Biochemist: The target is a carrier domain-containing protein from an unclassified Herbaspirillum: MAAAQSEIAQLILDSLREFFDEKKLPVPATLGLDSTFLQGDLPMDSLDLAVFLLILEEKTGRDPFRDGFRSFNTVADLVAIYAEQ

The starting binder is a nanobody: QVQLVETGGGLVQAGGSLRLSCVASGGIDGIALYGWFRQAPGKERDFVAGIRSYTSTAYYQDSVKGRFTISRDNAKNTVYLQMNSLKPEDTAVYYCKAFLFQFGGGIGFQSVWGRGTLVTVSS

This is the structural model for those sequences.
């Protein structure tokens, strides 16, 4: 339970670092679970976020967003969504 | 409510080509990305290709690079998948997918899937 959520958190954070490196963007020094998407904490726009979510779907084999809108602001929120079964 | 309709599937000989179309309708302004996925009988649904709505930046699964091309016609709200050098292993139902955002007190995100179109590649 805690280990699975921790593994998902690590996967998402590592995937964000990889995403920024591939785009030649600086990885924020404060990158963590409380980082906000689209509110200025991360150097990504909504299109970047969509591409990132595609990468997560490819890595996880899951689409938690197919059955309706799901809201998130932070990396932690996204972790919680992917930690659900 | 966004709707996606795929067309262009069919039976084709190995080495042949097909072009799939995905027409988007409804509240499409929120679509950031389109994707093509496929599901072979008895297998899980796999990513094939994706394209950003505005920049036409394309992404491909390794097994289709060089053979498949994703493109978009903004005026027709249509996404295409040009499939060349088809192999029997490409046989699958192909699904179009849209990635949508809704903004308010946070980021609302949803995926919308089409019904799929069958591609059969005979050896």
């Amino acid at each position: 339970m805690a280990a699975a959520q921790s593994e998902i958190a690590q996967l998402i954070l590592d995937s964000l670092r990889e995403f920024f490196d591939e785009k030649k963007l600086p990885v924020p020094a404060t990158l963590g679970l409380d980082s906000t998407f689209l509110q200025g904490d991360l150097p990504m726009d909504s299109l970047d976020l969509a591409v990132f979510l595609l990468i997560l779907e490819e890595k996880t084999g899951r689409d938690p967003f197919r059955d309706g809108f799901r809201s998130f602001n932070t990396v932690a929120d996204l972790v919680a969504i992917y930690a659900e079964q | 409510q966004v709707q996606l309709v795929e067309t262009g599937g069919g039976l084709v000989q190995a080495g042949g080509s097909l072009r799939l179309s995905c027409v988007a309708s409804g509240g499409i302004d929120g679509i950031a990305l389109y994707g093509w996925f496929r599901q072979a009988p008895g297998k899980e649904r796999d990513f094939v290709a994706g394209i950003r709505s505005y920049t036409s930046t394309a992404y491909y699964q390794d097994s289709v690079k060089g053979r498949f091309t994703i493109s978009r016609d903004n005026a027709k709200n249509t996404v295409y998948l040009q499939m060349n050098s088809l192999k029997p292993e490409d046989t699958a139902v192909y699904y179009c997918k849209a990635f949508l955002f809704q903004f308010g007190g946070g980021i609302g995100f949803q995926s919308v899937w089409g019904r799929g179109t069958l591609v059969t590649v005979s050896s």

Where do they meet?

Structural biologist: On the target's helical stretch from Ser46 to Glu58, its strand from Arg70 to Phe72, and nearby loops. Numbering is sequential along each chain, with no antibody scheme. Structures and outcomes here are predictions, so experiments could disagree.

Biochemist: With that design as the baseline, what do Y54A in CDR2 and K97G in CDR3 do?

Structural biologist: Predicted binding is about unchanged. Tyr54's contact with target Leu47 goes, as do Lys97's salt bridges to target Glu57 and Asp63. New contacts, including binder Arg52 with target Asp45, may compensate.

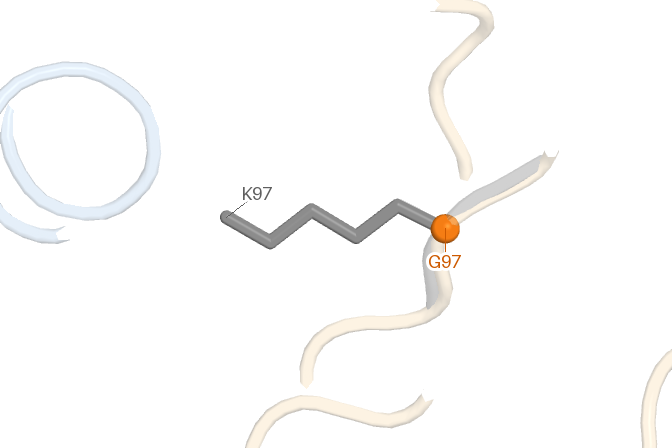
K97G, with the old binder laid onto the new pose: old side chains are gray, new orange, and target residues blue, though none is close enough here. These views use one predicted model apiece and draw its polar contacts as dashes; some don't hold up in repeat predictions, and the text doesn't count them.

Biochemist: And Q110P in CDR3?

Structural biologist: It is predicted to weaken binding greatly. Gln110 lies against target Gly68 and Phe69; the mutant has no reliable pose. Proline may distort the backbone between binder Phe109 and Ser111, which both hydrogen-bond to the target.

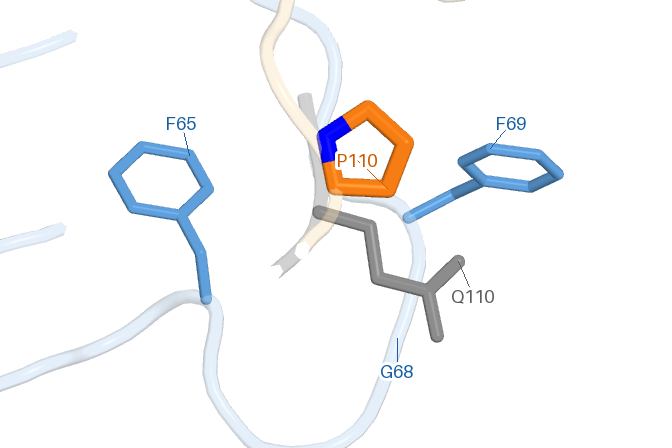
Q110P with target Phe65, Gly68 and Phe69.

Biochemist: What about G105Q, I107Y and S111L, all in CDR3?

Structural biologist: Together they are predicted to weaken binding sharply, leaving no trustworthy pose. Gly105 only grazes the target, but Ile107 nestles among its Phe37, Leu38, Leu49 and Phe72, and Ser111 hydrogen-bonds to its Asp63. Bulkier residues may not fit.

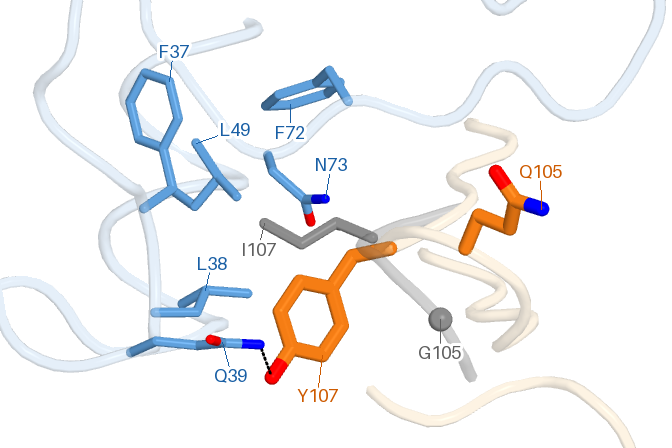
I107Y and G105Q with target Phe37, Leu38, Leu49, Phe72 and Asn73.

Biochemist: Q102A, in the same loop?

Structural biologist: Predicted binding holds steady. Alanine still touches target Phe69, so glutamine's amide seems dispensable.

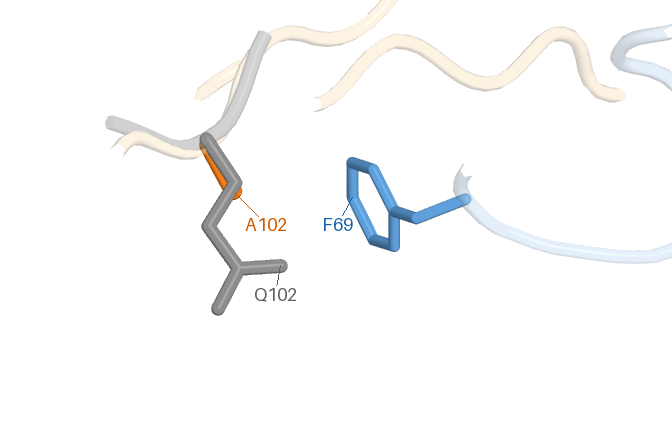
Q102A with target Phe69.

Biochemist: How do I107N and Q110I fare?

Structural biologist: The pair is predicted to weaken binding. Both keep their neighbors, but Asn107 puts a polar amide among hydrophobic target residues, a plausible cost. Binder Leu100 and Phe101 also lose contacts.

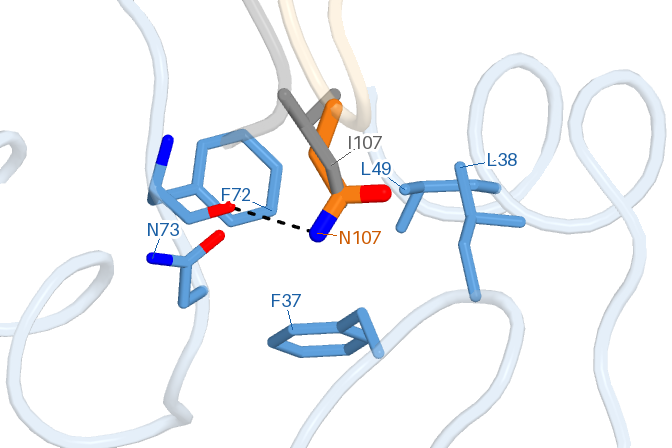
I107N with target Phe37, Leu38, Leu49 and Phe72.

Biochemist: F103M with Q110N, both in CDR3?

Structural biologist: This mutant is predicted to weaken binding. Asn110 adds a hydrogen bond to target Phe65's backbone, but methionine loses Phe103's contact with target Leu38, and the pose shifts. Either swap could be responsible.

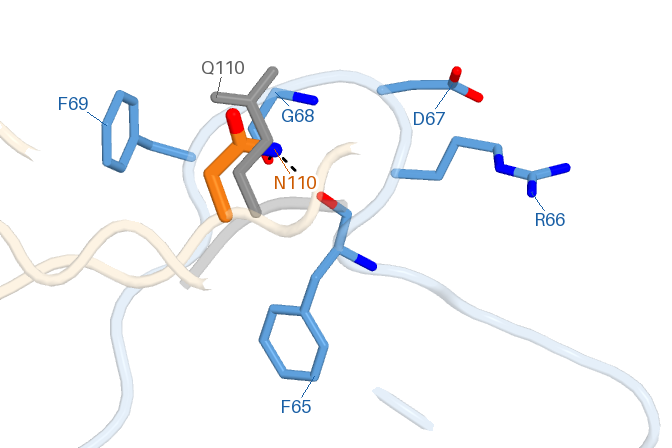
Q110N with target Phe65, Gly68 and Phe69.

Biochemist: Y59E in CDR2?

Structural biologist: It leaves predicted binding much the same. The ring's contact with target Val51 goes, and glutamate merely brushes target Lys23, so that ring appears to contribute little.

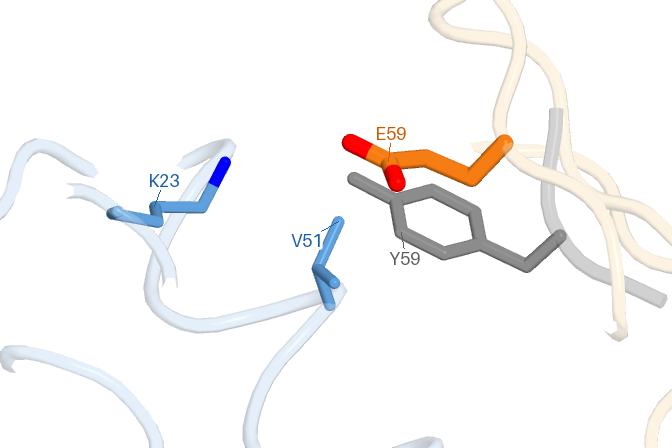
Y59E with target Lys23 and Val51.

Biochemist: Back in CDR3, G106Y and Q110G?

Structural biologist: They are predicted to weaken binding. Tyr106 firms up a faint contact with target Asn73, while Gly110 nearly lets go of target Gly68 and Phe69. Lost packing or extra flexibility at 110 might outweigh the gain.

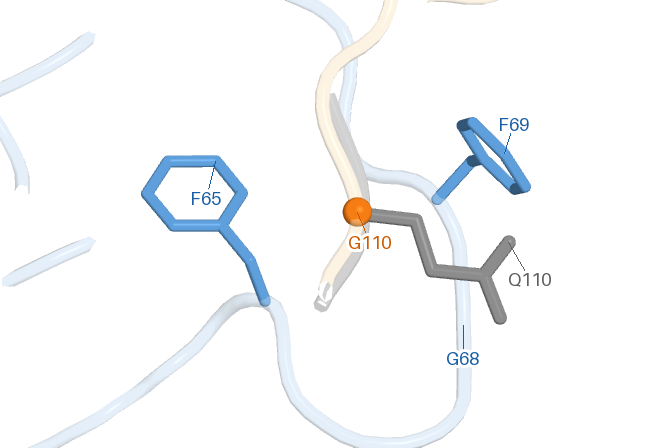
Q110G with target Phe65, Gly68 and Phe69.

Biochemist: And G106P, F109L and S111D?

Structural biologist: The three are predicted to weaken binding severely, and no dependable pose emerges. In the baseline, Gly106 skims the target and Phe109 rests on its Leu53 and Phe65. Asp111 would face target Asp63, so repulsion is one possible cause.

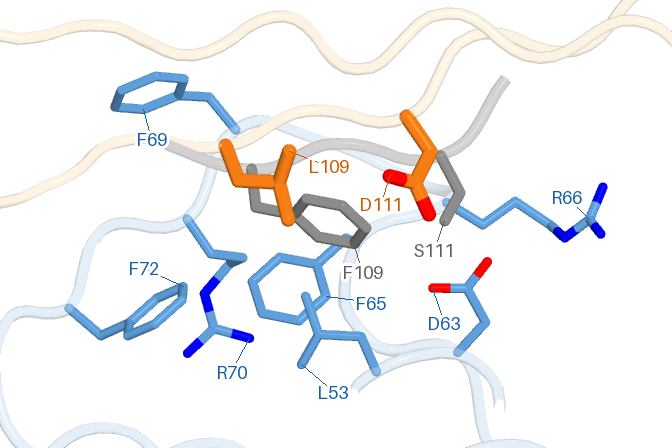
F109L and S111D with target Leu53, Asp63, Phe65 and Arg70.

Biochemist: What if R52K in CDR2 joins K97R?

Structural biologist: Predicted binding barely moves. Both keep their positive charge: Lys52 pairs with target Asp45 instead of Asp48, and Arg97 still bridges target Glu57 and Asp63.

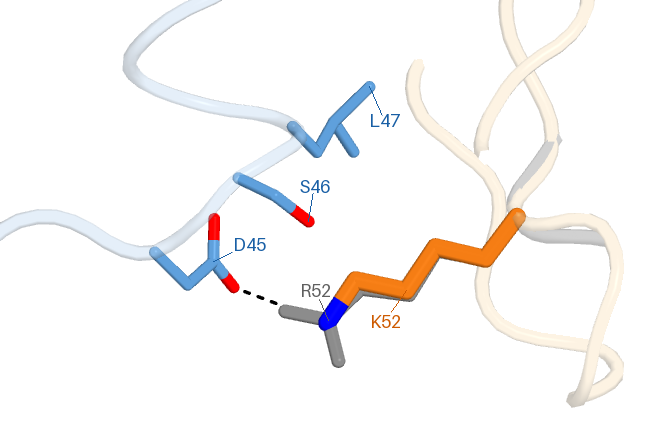
R52K with target Asp45, Ser46 and Leu47, the old binder laid onto the new pose.

Biochemist: R52Y with Q102I?

Structural biologist: That combination is predicted to weaken binding. Tyr52 keeps target Leu47 but loses Val51 and the Asp48 salt bridge, while Ile102 still meets target Phe69. These contacts don't settle which swap hurts.

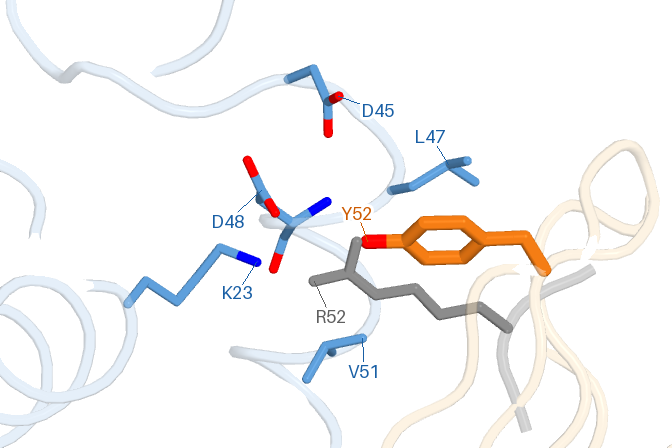
R52Y with target Leu47, Asp48 and Val51.

Biochemist: L33V in CDR1, plus S111I?

Structural biologist: These are predicted to weaken binding drastically, with no credible pose. Valine may fall short of target Ala50, Val51 and Leu54, which Leu33 covers, and isoleucine lacks serine's hydroxyl for target Asp63.

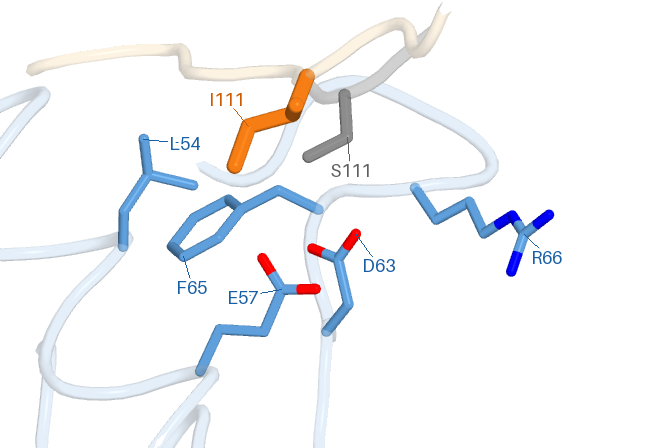
S111I with target Asp63, Phe65 and Arg66.

Biochemist: I107P alone?

Structural biologist: It is predicted to strengthen binding and becomes the baseline. Proline gives up target Phe37 but keeps Leu38, Leu49 and the backbone hydrogen bond to Phe72. Binder Phe99 gains target Leu53 and Phe65. The nonpolar ring may hold CDR3 in a suitable shape.

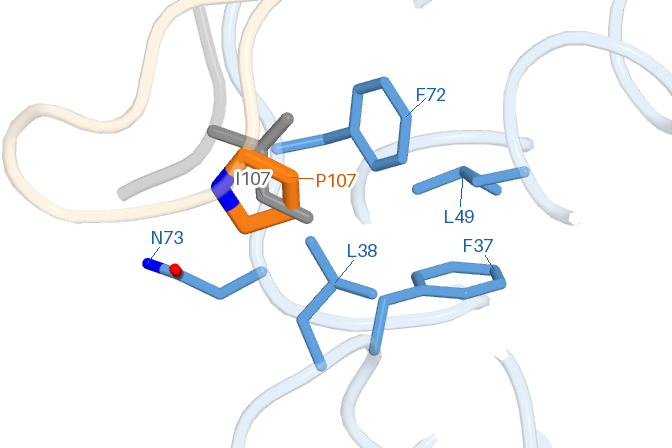
I107P with target Phe37, Leu38, Leu49 and Phe72.

Biochemist: On that baseline, R52L, G108N and Q110A?

Structural biologist: The trio is predicted to strengthen binding, so all three carry forward. Leu52 sheds the salt bridges and the like-charge encounter with target Lys23, while keeping target Leu47. In CDR3, Asn108 settles against target Phe69 and Ser71, which glycine hardly reached, and Ala110 retains glutamine's contacts. No single swap can be credited.

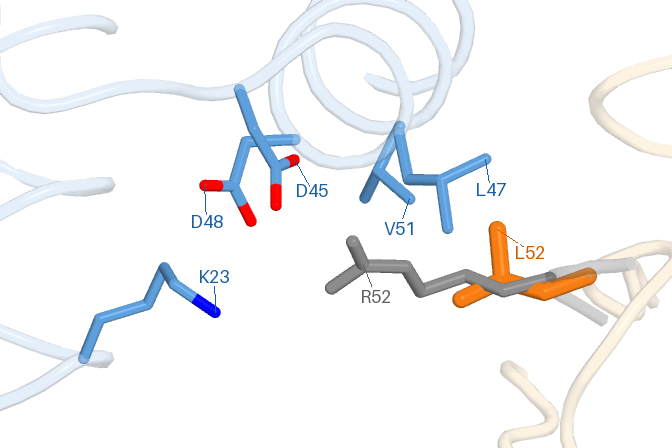
R52L with target Lys23, Asp45, Leu47 and Asp48.

Biochemist: G104E and G105N in CDR3?

Structural biologist: Predicted binding stays level. Before and after, 104 has no lasting contact and 105 only grazes target Asn73, which probably explains the tolerance.

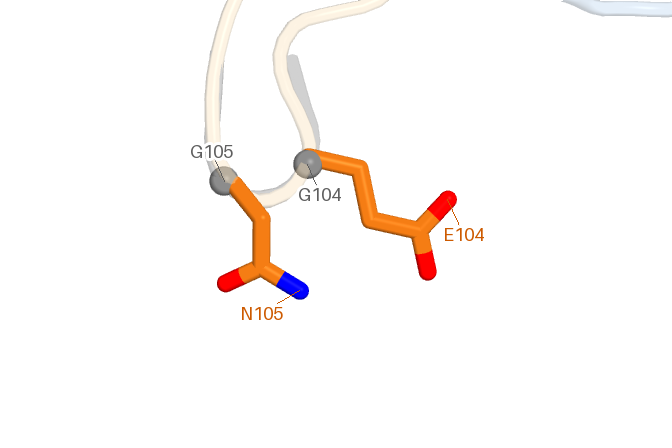
G104E and G105N, with no target residue close enough to draw.

Biochemist: L52W, K97R and P107T?

Structural biologist: They are predicted to weaken binding greatly. Arg97 keeps its salt bridges and Trp52 adds target Val51, but Thr107 loses target Leu49, and binder Leu33 comes off the helix. Perhaps tryptophan crowds Leu33, or losing proline loosens the loop.

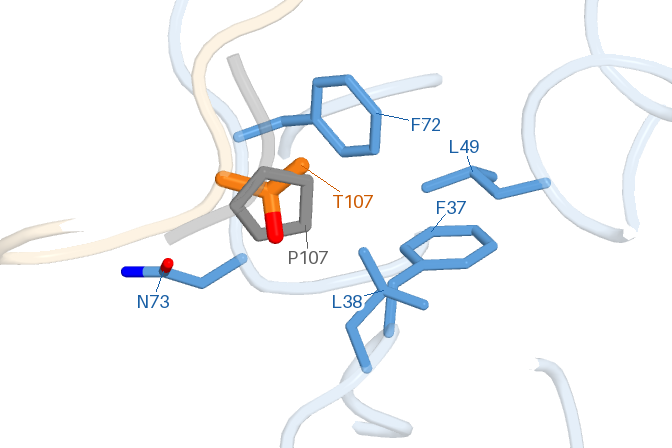
P107T with target Leu38, Leu49, Phe72 and Asn73.

Biochemist: F109V?

Structural biologist: There is little predicted change. Valine keeps target Leu53, Phe65, Phe72 and the backbone bond to Arg70. It loses target Leu49 and Ala50, but binder Phe101 picks them up, apparently compensating.

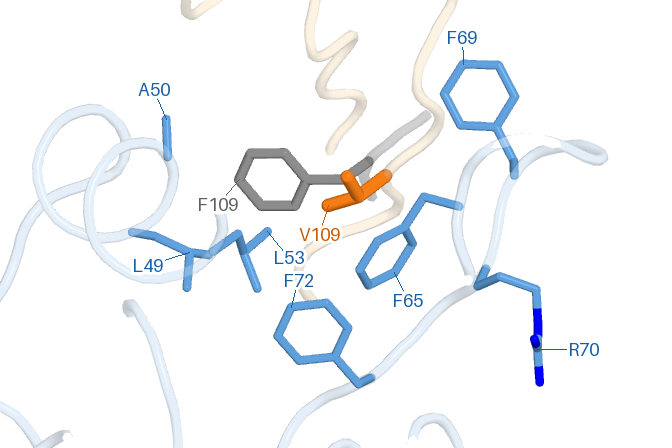
F109V with target Leu49, Ala50, Leu53, Phe65 and Phe72.

Biochemist: F101L and N108V, both in CDR3?

Structural biologist: This pair is predicted to weaken binding markedly. Leu101 keeps target Ser46 but loses Leu38, while Val108 keeps asparagine's partners. A missing ring or a branched residue straining the loop could matter, though such modest contact changes don't explain so large a drop.

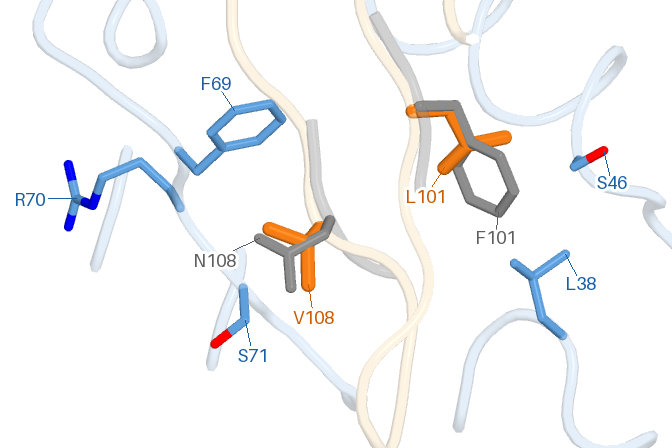
F101L and N108V with target Leu38, Ser46, Phe69 and Ser71.

Biochemist: A32R in CDR1 with Q102A?

Structural biologist: They are predicted to strengthen binding, and both are kept. Ala32 scarcely reaches the target, whereas arginine hydrogen-bonds to its Ser46 and lies against its Leu47. Ala102 keeps target Phe69. Q102A alone was neutral on the earlier baseline, so arginine is the likelier contributor.

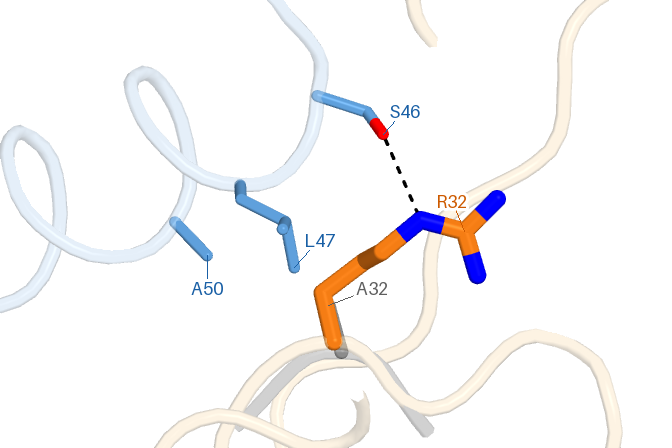
A32R with target Ser46, Leu47 and Ala50.

Biochemist: Which design comes out best?

Structural biologist: That one, carrying A32R, R52L, Q102A, I107P, G108N and Q110A. It is predicted to bind far more strongly than the start, with a confidently modelled interface: QVQLVETGGGLVQAGGSLRLSCVASGGIDGIRLYGWFRQAPGKERDFVAGILSYTSTAYYQDSVKGRFTISRDNAKNTVYLQMNSLKPEDTAVYYCKAFLFAFGGGPNFASVWGRGTLVTVSS

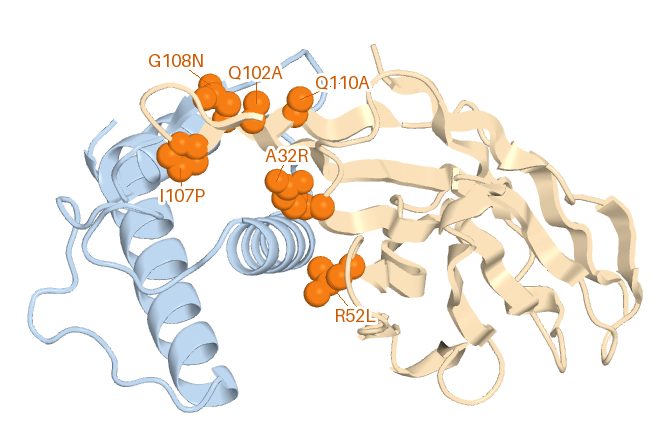
The final complex, target pale blue and binder pale orange, with changed side chains as orange spheres.

Biochemist: So what does this target want?

Structural biologist: The predictions favor hydrophobic cover for its helix and neighboring phenylalanines, from binder Leu33, Phe99, Phe101 and a nonpolar residue at 109. They also favor backbone hydrogen bonds from binder 107, 109 and 111 to target Phe72, Arg70 and Phe65. Proline suits 107, serine at 111 suits target Asp63, and arginine at 32 reaches target Ser46. Leu52, Asn108 and Ala110 are favored as a set, while binder 54, 59, 97, 104 and 105 look tolerant.

The clearest thing to avoid is proline at 110. Replacing Ser111, putting polar residues at 107 or aromatics at 52, and shrinking Leu33 or Phe101 also look unfavorable, though each appears only alongside other swaps.